# Fitting a nanobody to a Streptomyces transcriptional regulator

An exposed strand beside a helix poses a mixed chemical problem. The strand offers backbone groups for hydrogen bonding, nonpolar side chains offer surface to bury, and charged ones need either water or a suitable partner. Our target, a transcriptional regulator from Streptomyces sioyaensis (possibly just one domain of it), presents all three, and our binder is a 121-residue nanobody. Every structure and binding effect below is computed; none is measured.

Target sequence: MTAYRVTARHAAKWWALEVPDLPGVFSQAKRLDKAEEAAREAIAVMLDVETEDVEVEIEPVLPSSRMHVG

Starting nanobody: EVQLVESGGGLVQPGGSLRLSCAASGSTSNIVIMAWYRQAPGKGRELVAGIFGGSELEYADSVKGRFTISRDNAKNTLYLQMNSLRPEDTAVYYCAFLQPDEDRDIARYYWGQGTLVTVSS

Numbering runs sequentially along each chain, without an antibody scheme. The binder's CDR3 loop lies along the target strand containing Phe26 and Gln28 and reaches the neighboring helix, while CDR1, CDR2 and the framework add contacts. Each candidate is made from the current lead, the best design so far, and compared with it.

## Aspartate 105 to alanine

The binder's Asp105, in CDR3, rests against target Lys30, and their backbones share a hydrogen bond. With alanine here, predicted affinity falls below that of the current lead.

The candidate has no reliable bound structure. Alanine retains the backbone groups, so the missing carboxylate may matter, perhaps by complementing the nearby positive charge.

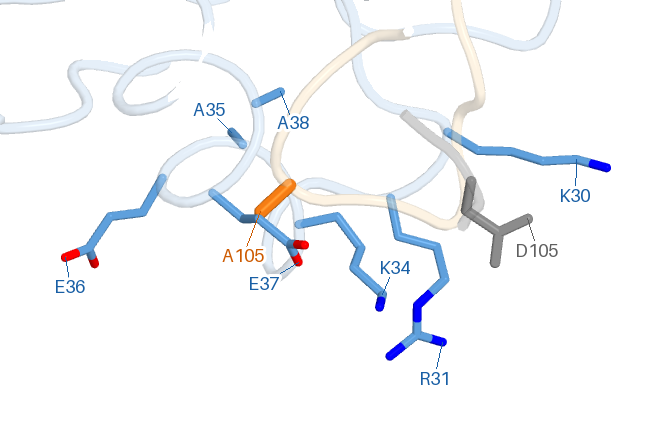
Aspartate 105 to alanine, overlaid on the earlier pose near target Lys30, Arg31 and Lys34, with the old side chain gray, the new one orange and target residues blue. These views use one predicted model apiece and draw its polar contacts as dashes; the text follows the consensus of the predictions, so the two can differ.

## Isoleucine 106 to serine

Next along CDR3, Ile106 lies against Glu37 and Ala38 of the target helix. The serine candidate is predicted to bind less tightly than the current lead.

Its placement is uncertain. A small polar side chain probably leaves uncovered the surface that isoleucine buries.

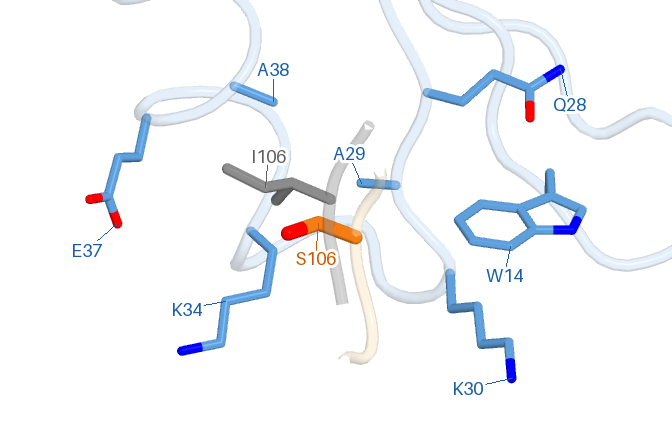
Isoleucine 106 to serine, with target Lys34, Glu37 and Ala38.

## Proline 100 to isoleucine and isoleucine 106 to threonine

In CDR3, Pro100 touches target Trp14, while Ile106 meets target Glu37 and Ala38. If the binder takes both swaps, its complex is expected to form less readily.

Ile100 still touches Trp14, and binder Tyr37 gains contact with target Gly24, but Thr106 retains only Ala38. Reduced helix coverage or the loss of proline's rigidity could be responsible; the pair does not separate them.

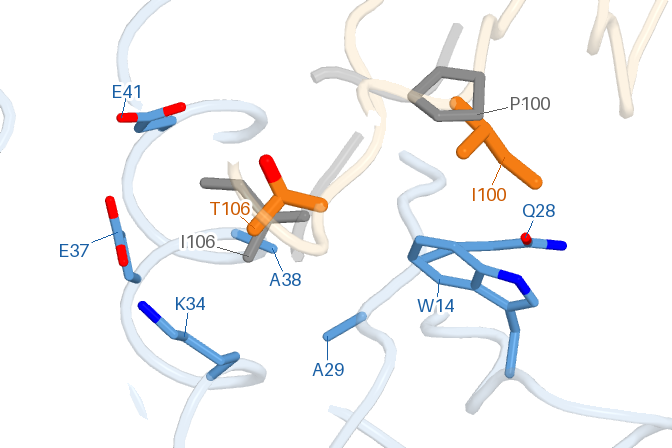
Proline 100 to isoleucine and isoleucine 106 to threonine, with target Trp14, Glu37 and Ala38.

## Tyrosine 109 to glutamate

Tyr109, in CDR3, hydrogen-bonds to the backbone of target Phe26 and nestles among Phe26, Ala42 and Met46. Set against the current lead, the glutamate candidate shows far inferior modelled binding.

No dependable pose emerges. The swap removes an aromatic ring and introduces charge into nonpolar surroundings, where shedding water is probably costly.

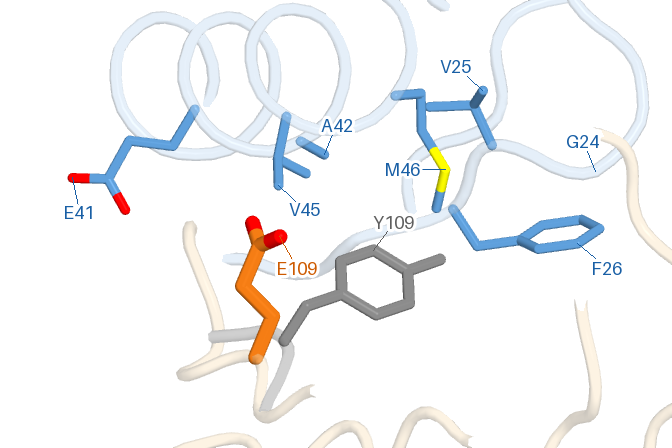
Tyrosine 109 to glutamate, overlaid on the earlier pose near target Phe26, Ala42 and Met46.

## Isoleucine 106 to tryptophan

Here the isoleucine covering target Glu37 and Ala38 becomes a bulky aromatic. With this swap, the candidate likely ranks below the current lead as a binder.

Trp106 reaches further, adding target Ala29 and Glu41. However, binder Arg104 loses its salt bridge to target Glu37, and binder Asp105 no longer rests against target Lys30. The large ring appears to gain surface at its neighbors' expense.

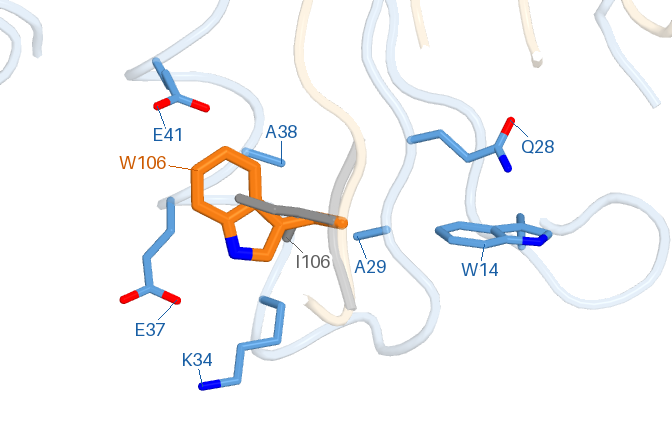
Isoleucine 106 to tryptophan, with target Ala29, Glu37, Ala38 and Glu41.

## Phenylalanine 52 to tryptophan and tyrosine 109 to glycine

Phe52 in CDR2 and Tyr109 in CDR3 both touch target Phe26, with the tyrosine also reaching Ala42 and Met46. This candidate's affinity probably sinks far below the current lead's.

Its binding geometry is unresolved. Glycine would empty the space that tyrosine fills, but the larger ring at 52 could also contribute.

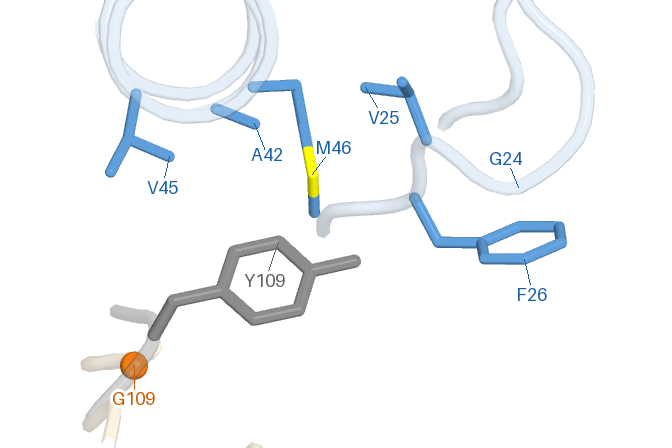
Tyrosine 109 to glycine, overlaid on the earlier pose near target Phe26, Ala42 and Met46.

## Leucine 98 to valine

Leu98, early in CDR3, sits against Phe26 and Ser27 of the target strand. The valine candidate is predicted to bind much less tightly than the current lead.

No trustworthy complex is obtained. Valine is shorter and branches closer to the backbone, so it may fail to reach the strand.

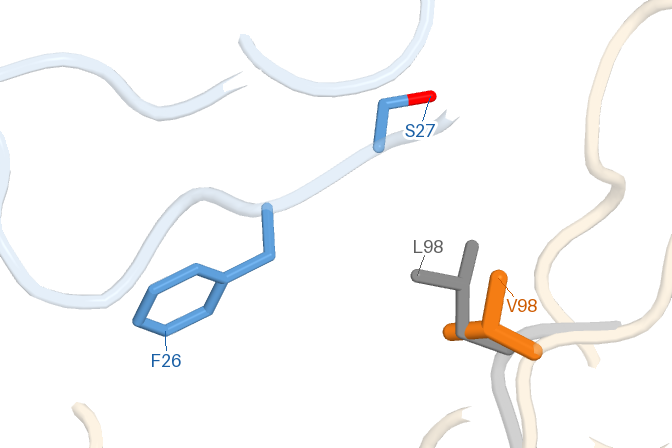
Leucine 98 to valine, with target Phe26 and Ser27.

## Leucine 98 to phenylalanine

The same leucine, beside target Phe26 and Ser27, now becomes aromatic. With this swap, the complex is expected to form far less readily.

Again the pose is uncertain. Since both smaller and larger nonpolar replacements fare poorly, this position probably selects for shape as well as hydrophobicity.

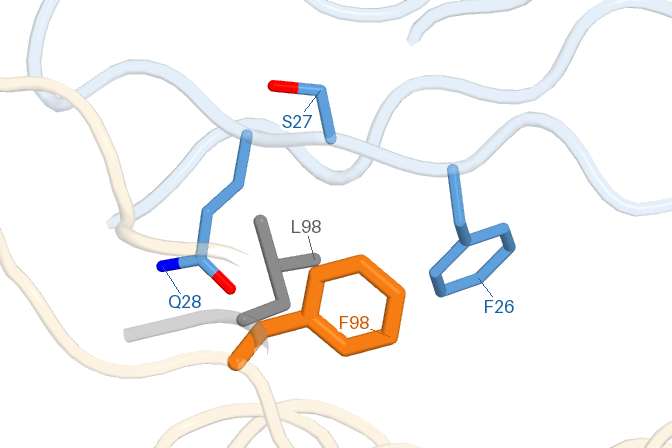
Leucine 98 to phenylalanine, with target Phe26, Ser27 and Gln28.

## Tyrosine 109 to isoleucine

An aliphatic side chain replaces the tyrosine that meets target Phe26, Ala42 and Met46. Compared with the current lead, its computed binding is inferior.

Ile109 holds no consistent target contact. Binder Tyr37, Leu98 and Glu102 gain contacts with target Gly24, Gln28 and Lys30, respectively. Meanwhile, binder Arg104 loses its salt bridges to target Glu37 and Glu41, and binder Asp105 loses its packing against Lys30. Tyrosine may therefore help position the whole loop.

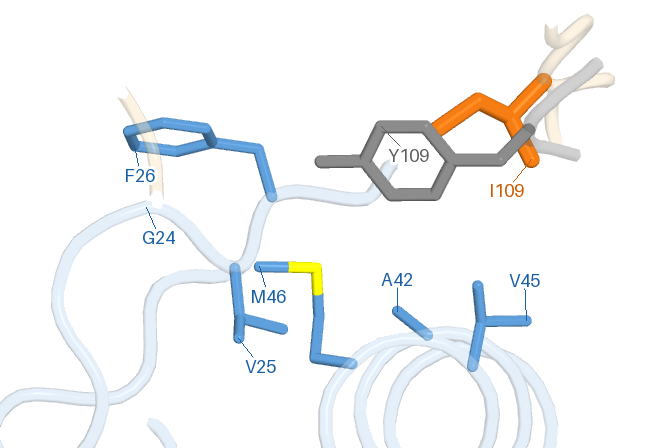
Tyrosine 109 to isoleucine, with target Phe26, Ala42 and Met46.

## Aspartate 105 to serine and alanine 107 to tyrosine

These CDR3 residues make backbone hydrogen bonds, Asp105 with target Lys30 and Ala107 with target Gln28. With both swapped, the candidate likely ranks far below the current lead.

It has no convincing bound arrangement. Losing the carboxylate or crowding the paired backbones could each do harm, and their effects cannot be separated here.

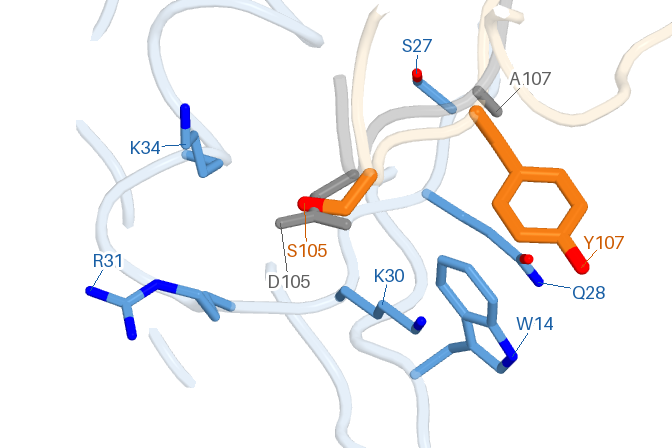
Aspartate 105 to serine and alanine 107 to tyrosine, with target Gln28, Lys30 and Arg31.

## Isoleucine 33 to leucine

Ile33, in CDR1, touches target Phe26. Leucine has the same atoms but branches farther from the backbone. Predicted affinity rises above the current lead's, and this candidate takes its place.

Leu33 still touches Phe26, while binder Asp105 gains contact with target Lys34. The altered shape may let the binder settle more comfortably, although the contacts do not establish how.

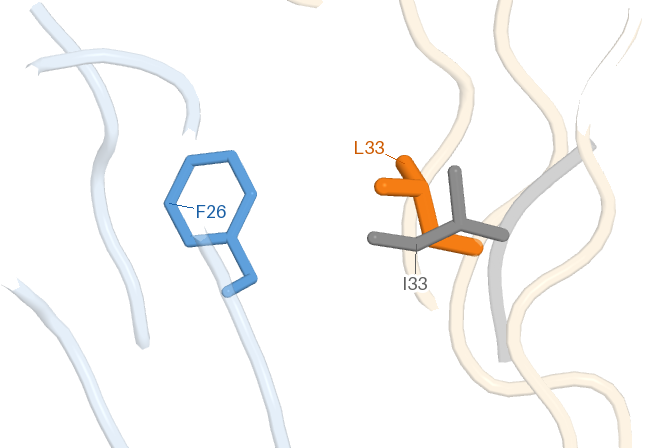
Isoleucine 33 to leucine, with target Phe26.

## Phenylalanine 52 to methionine and alanine 107 to asparagine

Binder Phe52 touches target Phe26, and binder Ala107 pairs with the backbone of target Gln28. This candidate is predicted to bind much less tightly than the current lead, which now carries Leu33.

Met52 keeps the Phe26 contact. Asn107 keeps the backbone pairing, adds another hydrogen bond to Gln28 and reaches target Trp14, while binder Asp105 loses target Lys34. These contacts hardly explain so large a drop, and neither swap is isolated.

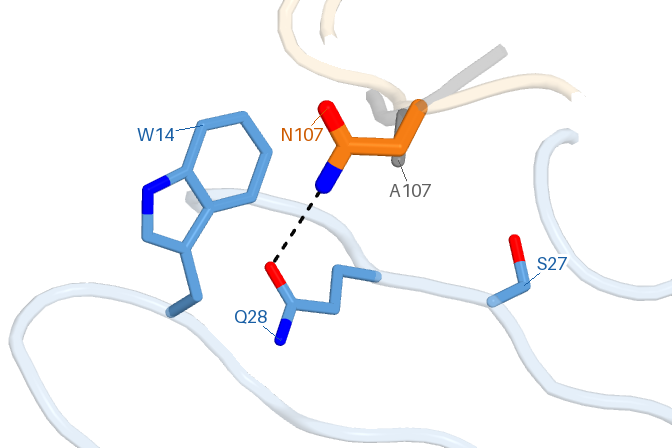
Alanine 107 to asparagine, with target Trp14, Ser27 and Gln28.

## Tyrosine 109 to tryptophan

A larger aromatic replaces the binder's tyrosine among target Phe26, Ala42 and Met46. After this swap, the complex is expected to form less readily.

Trp109 preserves all those contacts, including the hydrogen bond to the Phe26 backbone, so they leave the decline unexplained. Tyrosine's size and hydrogen-bond geometry may simply fit better.

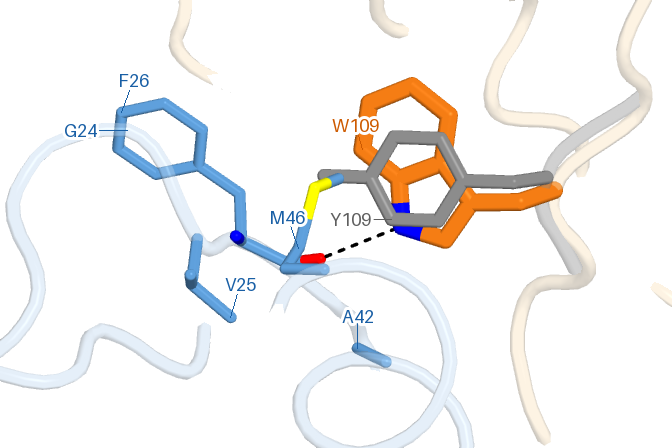
Tyrosine 109 to tryptophan, with target Phe26, Ala42 and Met46.

## Isoleucine 106 to glutamine and alanine 107 to tyrosine

In the current lead, Ile106 touches target Lys34, Glu37 and Ala38, while Ala107 lies against target Gln28. Set beside that lead, the candidate has far inferior predicted binding.

No reliable placement is found. Both candidates containing Tyr107 fare very poorly, which is consistent with crowding, but each also changes another interface residue.

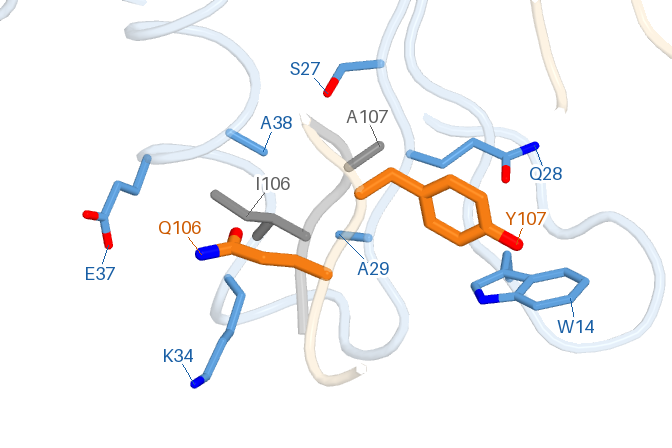
Isoleucine 106 to glutamine and alanine 107 to tyrosine, with target Gln28, Lys34, Glu37 and Ala38.

## Arginine 108 to valine

Arg108 lies in CDR3 and has no persistent contact with the target. With valine here, the candidate likely ranks above the current lead, and it becomes the new one.

Val108 makes no lasting contact either, so any explanation is indirect. Valine favors extended backbones and may steady the segment between binder Ala107 and Tyr109, which both engage the target strand.

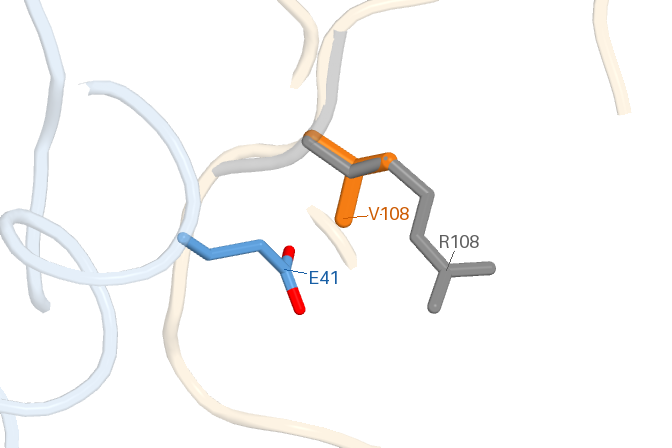
Arginine 108 to valine, with target Glu41.

## Isoleucine 106 to tyrosine

The current lead, carrying Leu33 and Val108, uses Ile106 to cover target Lys34, Glu37 and Ala38. With tyrosine there, affinity probably drops far below the lead's.

Tyr106 touches target Ala29, Glu37, Ala38 and Glu41 and hydrogen-bonds to both glutamates, but leaves Lys34. Binder Arg104 loses its salt bridge to Glu37, and binder Ala107 loses its packing against target Gln28. As with tryptophan, the ring seems to disrupt more than it adds.

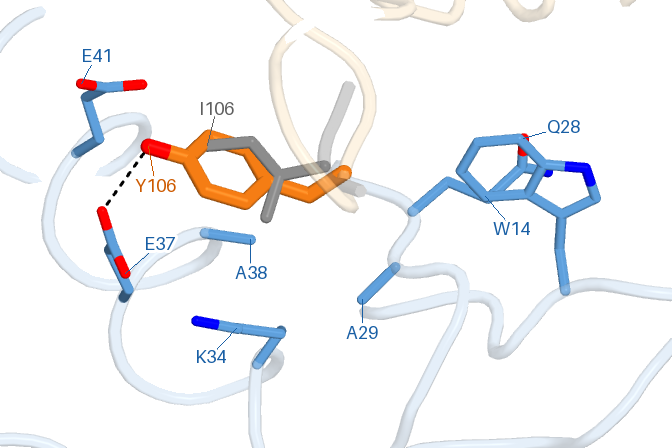
Isoleucine 106 to tyrosine, with target Ala29, Glu37, Ala38 and Glu41.

## Proline 100 to arginine

The binder's Pro100, against target Trp14, gives way to a long, positively charged side chain. The candidate is predicted to bind much less tightly than the current lead.

Its pose is too uncertain to supply an explanation. The swap changes both loop flexibility and charge, and either could matter.

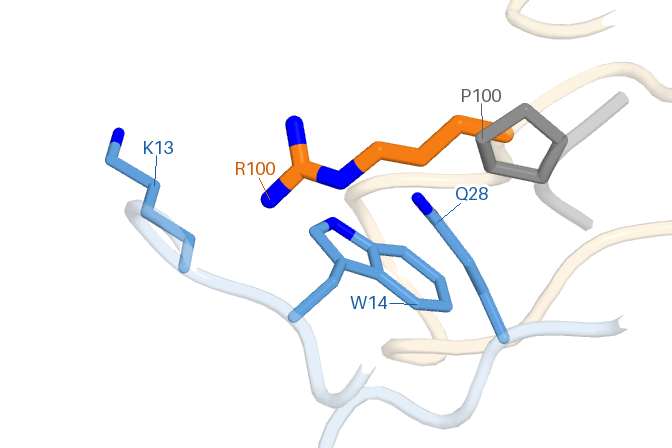
Proline 100 to arginine, overlaid on the earlier pose near target Lys13, Trp14 and Gln28.

## Glutamate 56 to glutamine and proline 100 to arginine

Glu56, in CDR2, only grazes target Gly70, while Pro100 touches target Trp14. If the binder takes both swaps, its complex is expected to form more readily, and both pass into the current lead.

Arg100 lies against Trp14 and hydrogen-bonds to target Gln28, a plausible use of its flat, hydrogen-donating guanidinium group. Gln56 has no consistent target contact. Since arginine alone fares very poorly, its value apparently depends on the swap at 56, for reasons the contacts do not reveal. Gln56 is never tested alone.

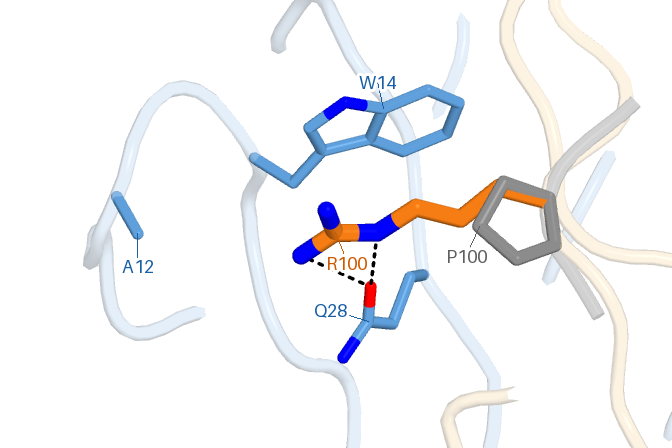
Proline 100 to arginine, with target Ala12, Trp14 and Gln28.

## Aspartate 105 to glycine

In the current lead, Asp105 pairs with the backbone of target Lys30, touches Lys30 and Lys34, and forms a salt bridge with Arg31. Against that lead, the glycine candidate's modelled binding is far inferior.

Gly105 merely brushes target Gln28. Binder Leu98 also loses target Ser27, and binder Ile106 loses target Lys34. As with alanine, removing the carboxylate probably weakens an anchor, and glycine's flexibility may loosen the loop further.

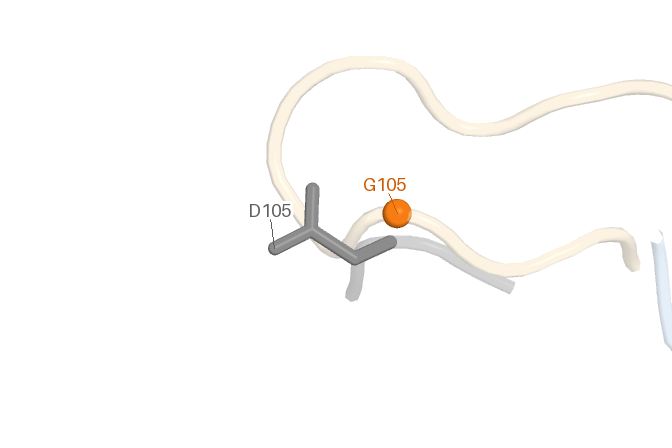
Aspartate 105 to glycine, with the earlier binder overlaid on the new pose and no target residue close enough to draw.

## The resulting design

The best design combines isoleucine 33 to leucine, glutamate 56 to glutamine, proline 100 to arginine and arginine 108 to valine. Its predicted binding is far better than the starting nanobody's, and its interface is modelled with confidence.

Final sequence: EVQLVESGGGLVQPGGSLRLSCAASGSTSNIVLMAWYRQAPGKGRELVAGIFGGSQLEYADSVKGRFTISRDNAKNTLYLQMNSLRPEDTAVYYCAFLQRDEDRDIAVYYWGQGTLVTVSS

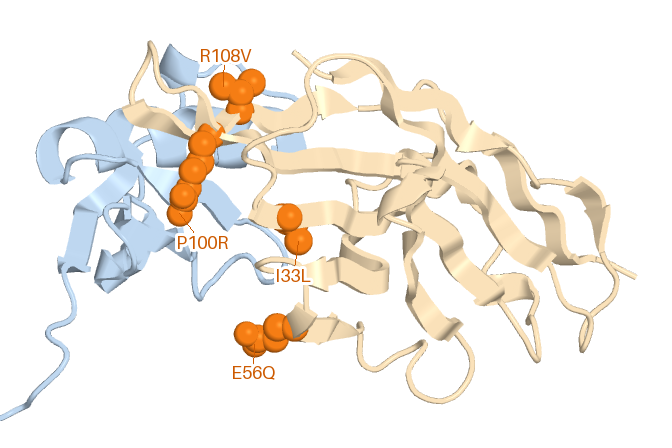
The whole final complex, with the target pale blue, the binder pale orange and side chains that differ from the start shown as orange spheres.

## What this target wants from a binder

The predictions favor closely fitted nonpolar side chains around target Phe26: binder Leu33, Phe52, Leu98 and Tyr109. Leucine at 98 outperforms a smaller and a larger substitute. Tyrosine at 109 outperforms every replacement tried, combining a backbone hydrogen bond with coverage of target Ala42 and Met46. The binder's framework residues Tyr37, Leu47 and Trp111 extend this patch, though they are never varied.

Along CDR3, the predictions favor preserving the backbone pairing of Asp105 with target Lys30 and Ala107 with target Gln28. Position 105 suits an acidic side chain beside the target's basic residues, and 106 suits a medium-sized, branched nonpolar one against the helix. In the final model, binder Arg104 forms salt bridges with target Glu37 and Glu41, and binder Glu102 with target Lys30. Valine is preferred to arginine at 108, while Arg100 is favored only in company with Gln56.

The predictions argue against charge at 109, against small polar or bulky aromatic residues at 106, and against stripping the carboxylate from 105. Enlarging Ala107 looks risky, although that evidence comes only from paired swaps. Throughout, a new contact needs to be weighed against the neighboring interactions it displaces.